# Fitting an antibody Fv to a DUF2190 family protein

A glutamate follows two alanines at the end of a short helix in this target, a DUF2190 family protein from Eubacteriales. The starting antibody Fv met it with an arginine.

Target: MNYNQIGDVTATFRTSGNVLVGDLVSLKENSTVQSAAADEEIIGVCVSKNGIYAGVQVRGGVTVACADSALKVGYRQLKAAADNKIALGTAGAYHLVVSVDTAAETAMVLL

Starting design: VH: EVQLVESGGGLVQPKGSLKLSCAASGFTLSNNVMNWVRQAPGKGLEWVARILVKEMNYVTYYADSVKDRFTISRDDSQSMLYLQMNNLKTEDTAMYYCVRGNGDYWGQGTSVTVSS VL: DIQMTQSPASLSASVGETVTITCRASGNVDKYLAWFQQKQGKSPQLLVYNTNTLEDGVPSRFSGSGSGTQYSLKINSLQPEDFGSYYCQHHYSSPYTFGGGTKLEIK

The two are predicted to dock like this:
């Protein structure tokens, strides 16, 4: 089943540093995103770039790299890990984990 | 049964090039993150490179010692993993292993010797 | 880059003894740590992943522990087949470095 592009919401943010398409992003300051560092809260995924502005998907389904082989489906607290991955957190926002693929080291999540 | 079979090793001069292959069988290569790991004679293990799956745009990671000289790639339709090695140095002399995921399966290795 | 300092570099022990091998990371690896065994002339084999999860088929005399920057592999009641080299590796961030190894020899 494909959850991409169903209910997707994209908003434009200013970038700090070199944010790339495909990056998990966090808020650095008002209306400004950066590539998410380990332990940071994830607000979305960069899906487009135009100069110093990034289009960021803040709602809807995304497939992301996953650091935790023990991640389960359901609502889970998620954080950024190194290397543009999600990891299970002990705080932060809950996201619906729709599926986990341990061999591919990916998860499908709804933002 | 899972099998990983490396080939393409050999003797090469410094600044030369060599392409290693890894044939995968017994599992679906396209669903798996893959790595190369090397071991110099009498030395420990050194991680070399990693390649993600198609859904993650085949993003690659490299050890600093090989960055810009080595290229990891895959052909999922043929169940093959590759390591293109350019501008080889004597310190690249090692046994090279094809490694699935977090190391649950390793090939037997293929030997690379870089010597003038 | 996170470096793994593994100790001891070599260790002599008798069959039936209990030994502990340690790895210290230069930064937090958040329990994303694995242990491998390599017998002479063979490819490495995964023993433990995620700090303390035994790979299928690994005897229960092996156990892993640790958190943050400090990790250990314990081998209870050594058997003849346990002698060889042991490596830790973190999977936290690229580069995914290995420890320097521990050679476990029969006394």
């Amino acid at each position: 089943m494909n959850y991409n592009q169903i209910g997707d919401v994209t908003a434009t943010f200013r970038t700090s540093g070199n944010v790339l398409v495909g990056d998990l992003v966090s808020l650095k300051e008002n209306s400004t995103v950066q590539s998410a560092a380990a332990d940071e809260e994830i607000i979305g995924v960069c899906v487009s770039k135009n100069g110093i502005y990034a289009g960021v998907q803040v709602r809807g389904g995304v497939t992301v790299a996953c650091a935790d082989s023990a991640l389960k489906v359901g609502y889970r607290q998620l954080k950024a890990a190194a290397d543009n991955k999600i990891a299970l957190g002990t705080a932060g926002a809950y996201h619906l984990v729709v599926s986990v693929d341990t061999a591919a080291e990916t998860a499908m999540v709804l933002l | 049964e899972v099998q990983l079979v490396e080939s393409g090793g050999g003797l090469v001069q410094p600044k030369g090039s060599l392409k290693l292959s890894c044939a995968a069988s017994g599992f679906t290569l396209s669903n798996n993150v893959m790595n190369w790991v090397r071991q110099a004679p009498g030395k420990g293990l050194e991680w070399v490179a990693r390649i993600l799956v198609k859904e993650m745009n085949y993003v690659t990671y490299y050890a600093d010692s090989v960055k810009d000289r080595f290229t990891i790639s895959r052909d999922d339709s043929q169940s093959m993993l590759y390591l293109q090695m350019n501008n080889l140095k004597t310190e690249d002399t090692a046994m090279y292993y094809c490694v699935r995921g977090n190391g649950d399966y390793w090939g037997q290795g293929t030997s690379v010797t870089v010597s003038s | 880059d996170i470096q793994m300092t593994q100790s001891p570099a070599s260790l002599s022990a008798s069959v039936g003894e209990t030994v502990t091998i340690t790895c210290r990371a230069s930064g937090n690896v958040d329990k994303y740590l694995a242990w491998f065994q390599q017998k002479q002339g063979k490819s490495p084999q995964l023993l433990v992943y995620n700090t303390n999860t035994l790979e299928d088929g690994v005897p229960s005399r092996f156990s892993g522990s640790g958190s943050g920057t400090q990790y250990s592999l314990k081998i209870n009641s050594l058997q003849p087949e346990d002698f060889g080299s042991y490596y830790c590796q973190h999977h936290y961030s690229s580069p995914y470095t290995f420890g320097g190894g521990t050679k476990l020899e029969i006394k």

All structures and outcomes here were computed, and none was measured. Numbering is sequential along each chain; antibody residues carry VH or VL, and unlabelled residues belong to the target.

Initially, VH Arg50 paired with that glutamate, Glu105, while CDR-H1 made backbone hydrogen bonds to Ala103 and Ala104. CDR-H2 lay against Thr63 to Ala65, and CDR-L3 bonded to Asp83.

## VH V33L/N102T and VL V29I

VH Val33 bonded to the Ala103 backbone and packed against Ala104 and Glu105. VH Asn102 grazed Glu105, and VL Val29 had no stable contact. The mutant was predicted to diminish binding greatly. No reliable pose emerged, leaving the cause open.

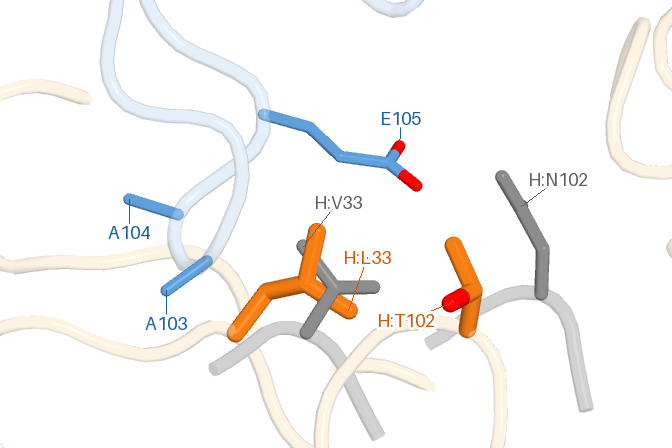
VH V33L/N102T near Ala103, Ala104 and Glu105, with old side chains gray, new ones orange and target residues blue. Here and below, any dashes link polar atoms that lie close in one sampled model; the text follows the consensus of the predictions, so the two can differ.

## VH V53I/G101P

VH Val53 rested on Ala104, and VH Gly101 in CDR-H3 brushed Glu105. Replacing both was predicted to diminish binding. The isoleucine added Thr106 and the proline met Ala103 and Glu105, but VH Arg50 ended up near Lys85, a possible repulsion.

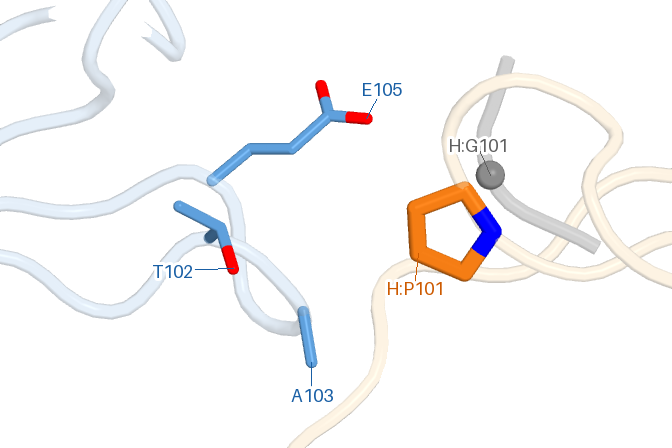
VH G101P beside Thr102, Ala103 and Glu105.

## VH V33L/N102G and VL S93H

VH Val33 and Asn102, both near Glu105, changed alongside VL Ser93, which skimmed Ala82 and Asp83. Predicted binding diminished sharply, again without a trustworthy pose. The shared leucine was a suspect, though both mutants also replaced VH Asn102.

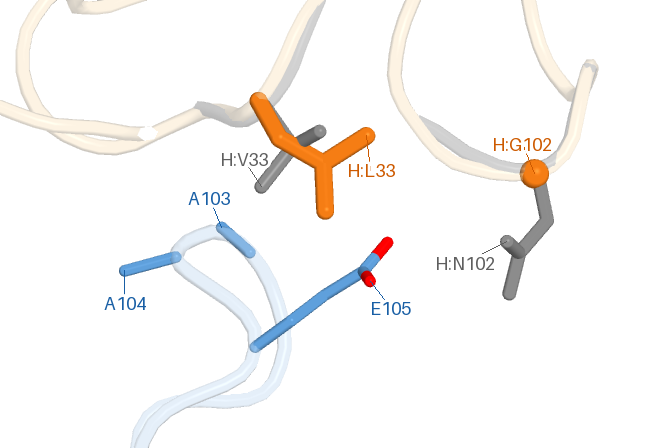
VH V33L/N102G overlaid on the earlier pose, with Ala103, Ala104 and Glu105.

## VH N31H and VL D30E/N50L

VH Asn31 bonded to the Ala104 backbone, VL Asp30 paired with Lys79, and VL Asn50 bonded to Ser69. Predicted binding was essentially unchanged, and the starting design stayed. The histidine kept the backbone bond, the glutamate kept the salt bridge but approached Asp39, and the leucine packed against Ser69.

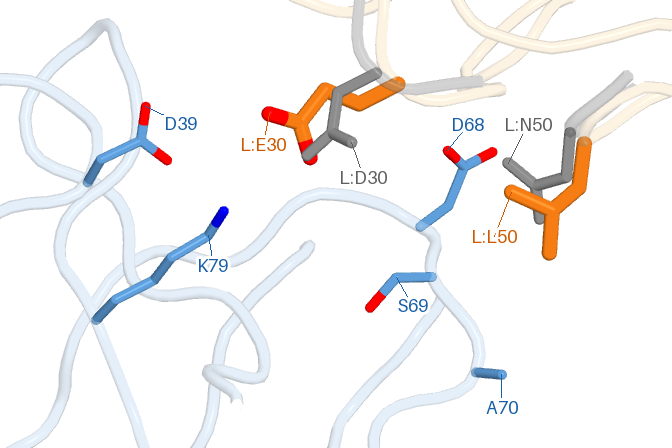
VL N50L/D30E with Asp39, Ser69 and Lys79.

## VL H91K

VL His91 in CDR-L3 only brushed Lys85. Lysine was predicted to boost binding, and this became the working design. It too only brushed Lys85, while a hydrogen bond to Asp83 passed from VL Tyr96 to VL Ser94. The contacts explained little, though positive charge may suit this acidic neighborhood.

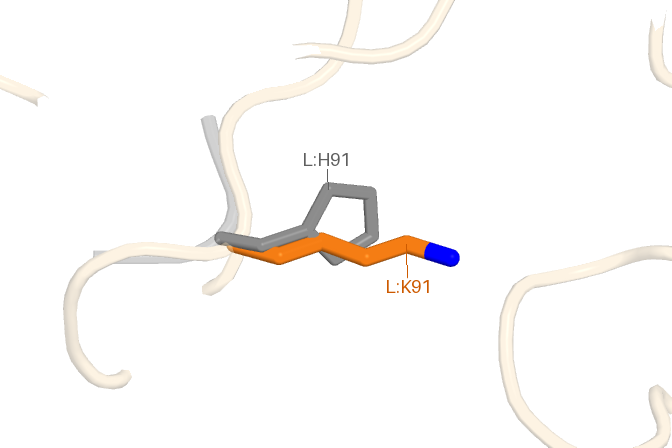
VL H91K, with no target residue close enough to draw.

## VH M56W

VH Met56 lay across Thr63, Val64, Ala65 and Thr106. With tryptophan, predicted binding diminished greatly. No credible pose remained; the rigid ring may not fit where a flexible chain did.

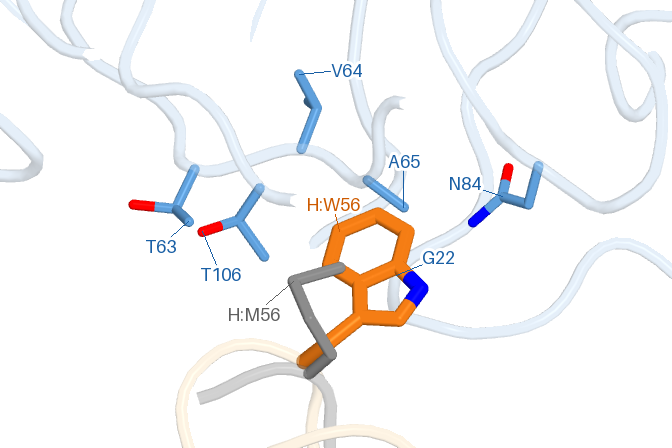
VH M56W with Thr63, Val64, Ala65 and Thr106.

## VH N102K/D104S

In CDR-H3, VH Asn102 grazed Glu105 and VH Asp104 made no lasting contact. The pair was predicted to boost binding and was carried forward. The lysine packed along Thr102, Ala103 and Glu105 and made a backbone bond to Ala103, while the serine stayed clear.

The Fv also slid into a new register: the backbone bond of VH Val33 moved from Ala103 to Ala104, and that of VH Asn31 from Ala104 to Thr106. Both changes made the loop more positive, plausibly suiting the acidic surface, but neither was tested alone.

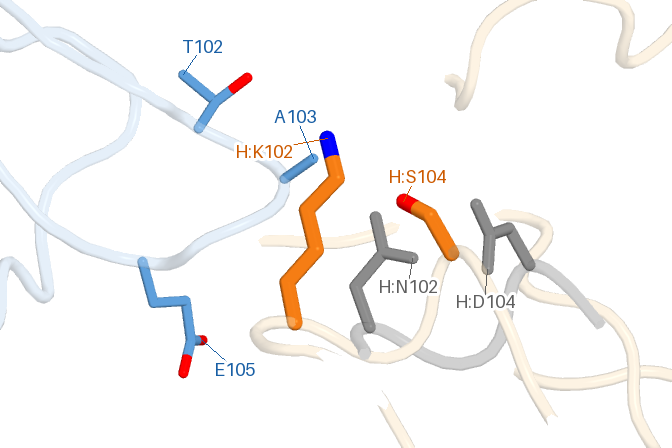
VH N102K/D104S with Thr102, Ala103 and Glu105.

## VH E55K and VL Y49K/Y92G

VH Glu55 now bonded to Asn4 and Thr63, VL Tyr49 rested on Ser69, and VL Tyr92 made a backbone bond to Lys85. These changes were predicted to diminish binding. VH Lys55 turned to Asp101 and Thr106, both VL contacts faded, and the old register returned. One new salt bridge apparently could not repay those losses.

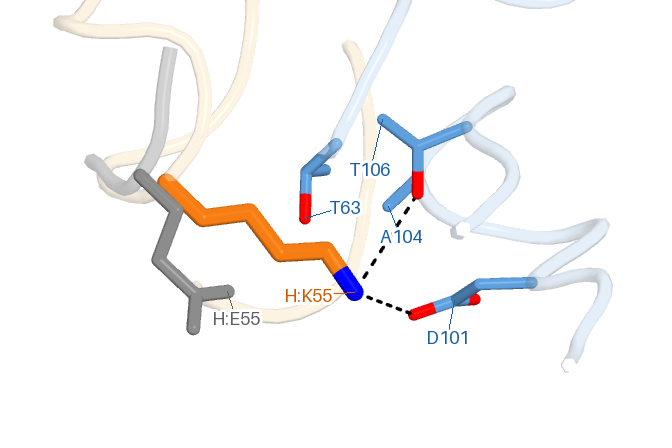
VH E55K with Thr63, Asp101 and Thr106, the old binder overlaid on the new pose.

## VH V33L

VH Val33 packed against Ala65 and Glu105 and bonded to the Ala104 backbone. Leucine alone was predicted to diminish binding. It kept those contacts and added Thr106, but CDR-H2 lost its packing against Asn4 and Gly22. The longer side chain probably nudged the neighboring loop.

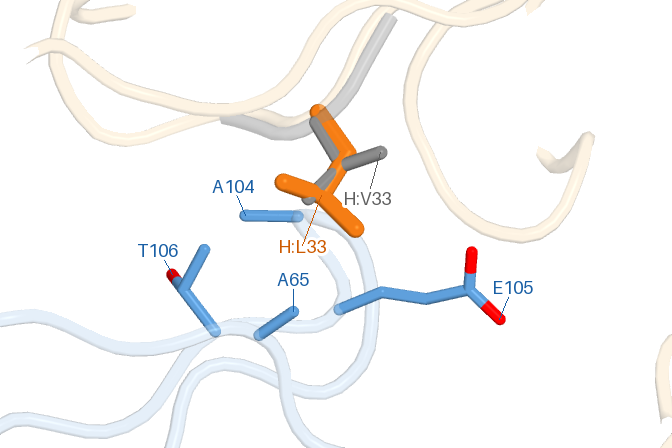
VH V33L among Ala65, Ala104, Glu105 and Thr106.

## VH G101S

VH Gly101 lightly touched Ala103, Ala104 and Glu105. Predicted binding diminished with serine. Although it bonded to the Ala103 backbone, the Fv slipped into the old register, suggesting that even a small side chain was hard to accommodate.

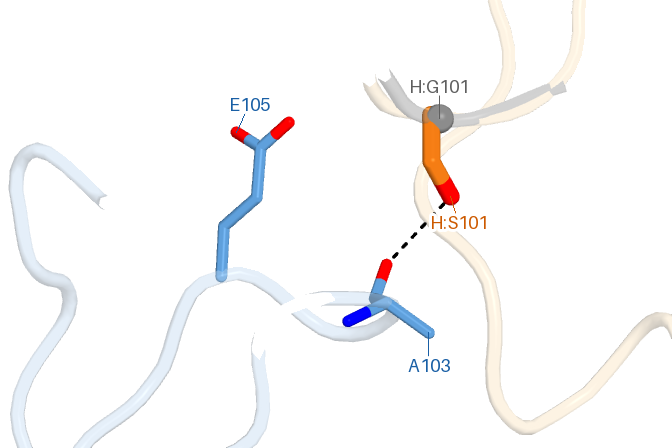
VH G101S with Ala103 and Glu105, the old binder overlaid on the new pose.

## VH E55D/R100T/G101Y

VH Glu55 held Asn4 and Thr63, while VH Arg100 and Gly101 skimmed the helix around Ala103. This mutant was predicted to diminish binding severely. The aspartate scarcely reached Thr63, the threonine lost contact, and the tyrosine pressed on Ala103 and Glu105 in the old register. Lost reach and added bulk may both have mattered.

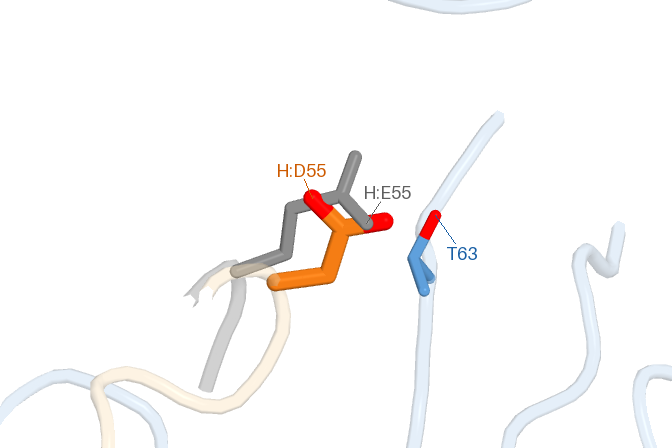
VH E55D beside Thr63, the old binder overlaid on the new pose.

## VL K91N/S94N

In the working design's pose, VL Lys91 paired with Glu105 and VL Ser94 made a backbone bond to Asp83. Two asparagines were predicted to diminish binding greatly. VL Asn94 gained contact with Asp83, but the salt bridge vanished and the register reverted. The lost charge was a likely contributor.

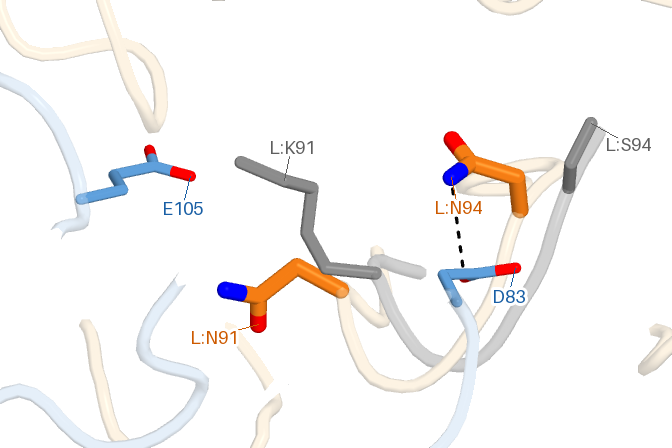
VL S94N/K91N with Asp83 and Glu105.

## VH E55Y/G101F and VL Y92M

VH Glu55 bonded to Asn4 and Thr63, VH Gly101 skimmed the helix, and VL Tyr92 bonded to Lys85. Predicted binding diminished steeply. The new tyrosine spread over Val45 and Val62 to Val64 and bonded to Gln57, the phenylalanine grazed Glu105, and the methionine kept the Lys85 bond. Losing the glutamate's hydrogen bonds, and the bond from VH Lys102 to Ala103, probably outweighed the added packing.

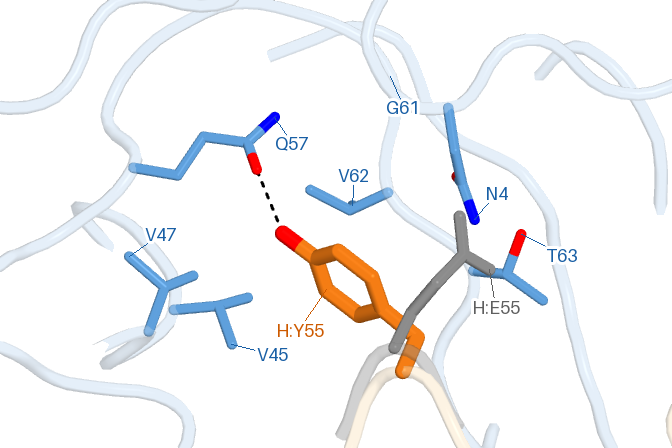
VH E55Y with Asn4, Val45, Gln57, Val62 and Thr63.

## VH V59K and VL Y32W/Y92N

VH Val59 rested on Gly22 and VL Tyr32 on Ala67, while VL Tyr92 bonded to Lys85. Together the changes were predicted to boost binding, giving a new working design. The lysine paired with Asp23 and packed against Asn84, the tryptophan covered Asp68 and Ala87, and the asparagine kept the Lys85 bond. Nearby, VL Lys31 paired with Asp68, and CDR-L2 gained bonds to Ala67 and Ser69. Better charge matching and packing probably helped, though no change was isolated.

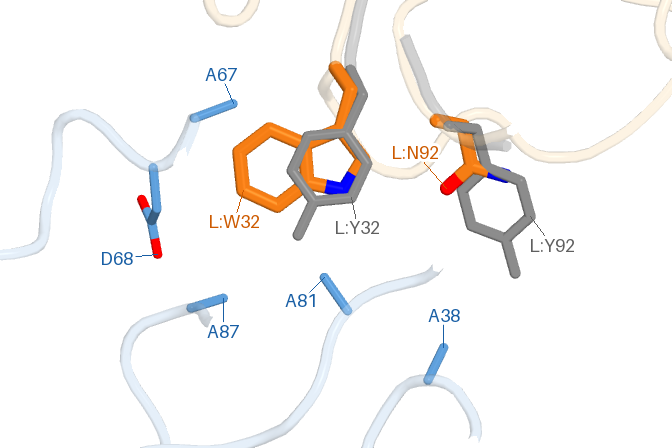
VL Y32W/Y92N with Ala67, Asp68 and Ala87.

## VH V33A and VL N92F

VH Val33 bonded to Ala104 and packed against Glu105; VL Asn92 bonded to Lys85. The mutant was predicted to diminish binding greatly. The phenylalanine kept its backbone bond, but the alanine's returned to Ala103 as the pose shifted. With leucine also disfavored, valine may be the size that fits best.

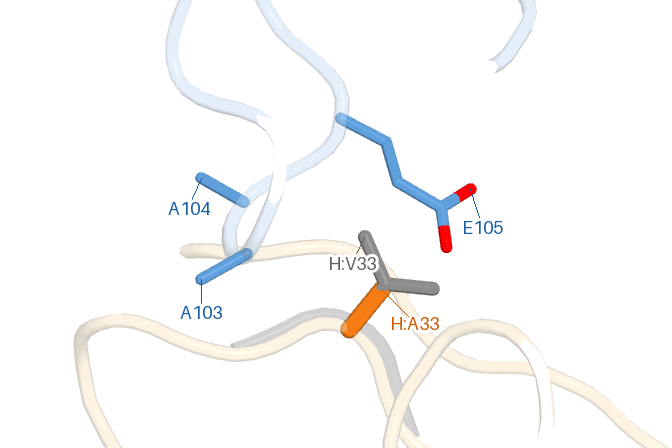
VH V33A with Ala103, Ala104 and Glu105, the old binder overlaid on the new pose.

## VL N92Y/S94N

VL Asn92 and Ser94 made backbone bonds to Lys85 and Asp83, respectively. Replacing them diminished predicted binding sharply. Both bonds survived, but the VL Lys31 salt bridge to Asp68 and the VL Thr53 bond to Ser69 disappeared, as did one from VH Glu55 to Thr63. A bulkier CDR-L3 may have unseated the other loops.

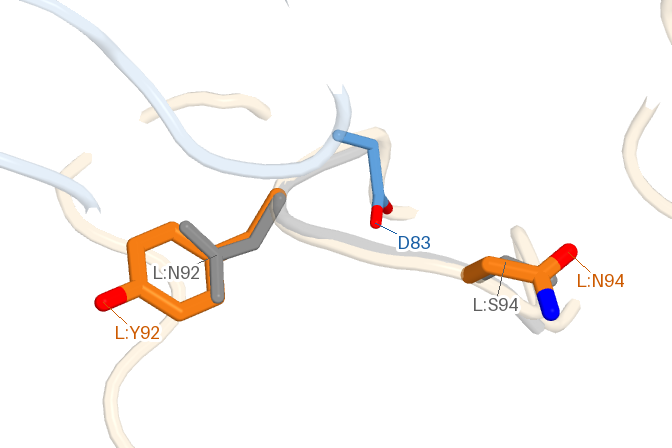
VL N92Y/S94N beside Asp83.

## VH K102H and VL S93H

VH Lys102 lay along Thr102, Ala103 and Glu105, and VL Ser93 skimmed Ala82 and Asp83. Two histidines left predicted binding about the same and were not kept. Both reproduced the old contacts, including the backbone bond to Ala103, so VH position 102 may depend more on packing than on charge.

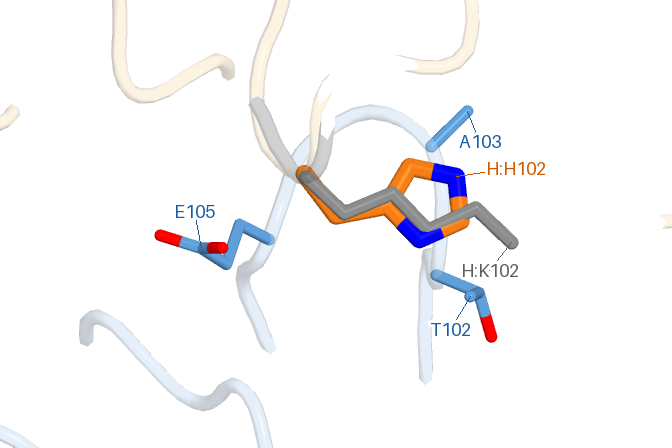
VH K102H with Thr102, Ala103 and Glu105.

## VH L52Y/M56I and VL W32Y

VH Leu52 grazed Ala65, Asp83 and Asn84, VH Met56 packed against Val45 and Val64, and VL Trp32 covered Asp68 and Ala87. This combination was predicted to diminish binding. VH Tyr52 met Ala65, the isoleucine left Val45 for Thr63 to Ala65 and Thr106, and VL Tyr32 lost Ala87. The old register returned, perhaps because the reach to Val45 and Ala87 had helped hold the newer one.

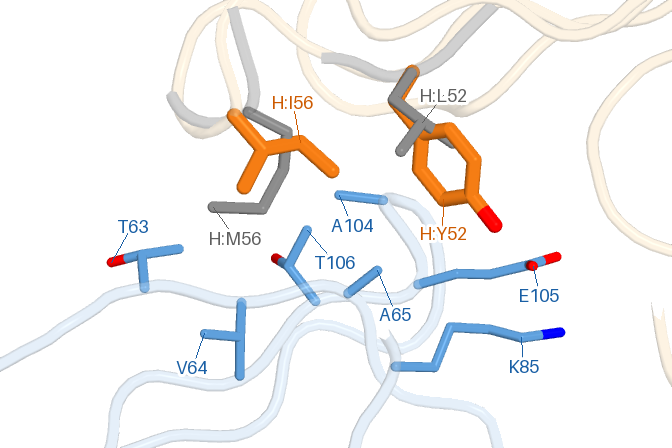
VH M56I/L52Y with Thr63, Val64, Ala65 and Thr106, the old binder overlaid on the new pose.

## What the target wants

The best design carried VH V59K/N102K/D104S and VL Y32W/H91K/Y92N. It had a confidently modelled interface, and its predicted binding was boosted far above the start.

Final design: VH: EVQLVESGGGLVQPKGSLKLSCAASGFTLSNNVMNWVRQAPGKGLEWVARILVKEMNYKTYYADSVKDRFTISRDDSQSMLYLQMNNLKTEDTAMYYCVRGKGSYWGQGTSVTVSS VL: DIQMTQSPASLSASVGETVTITCRASGNVDKWLAWFQQKQGKSPQLLVYNTNTLEDGVPSRFSGSGSGTQYSLKINSLQPEDFGSYYCQHKNSSPYTFGGGTKLEIK

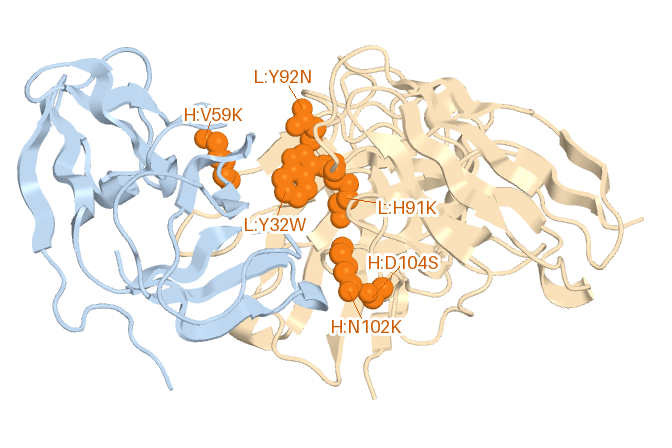
The final complex, target pale blue and binder pale orange, with side chains that differ from the start as orange spheres.

The predictions favored positive partners for the target's acids: VH Arg50 and VL Lys91 at Glu105, VH Lys59 at Asp23, and VL Lys31 at Asp68. They also favored backbone bonds from VH positions 102, 33 and 31 to Ala103, Ala104 and Thr106, respectively. That register went with valine at VH 33, glycine at VH 101, and lysine or histidine at VH 102.

In CDR-H2, the preferred residues were a long, polar Glu55 reaching Asn4 and Thr63, and a flexible Met56 against Val45 and Val64. In VL, the best design set a broad Trp32 over Asp68 and Ala87, with compact Asn92 and Ser94 bonding to Lys85 and Asp83, although these were only tested in combinations.

The predictions argued against any side chain at VH 101, resizing VH Val33, replacing VH Glu55 or Met56, and enlarging VL Ser94. Extra local contact rarely compensated for disturbing the rest of the interface.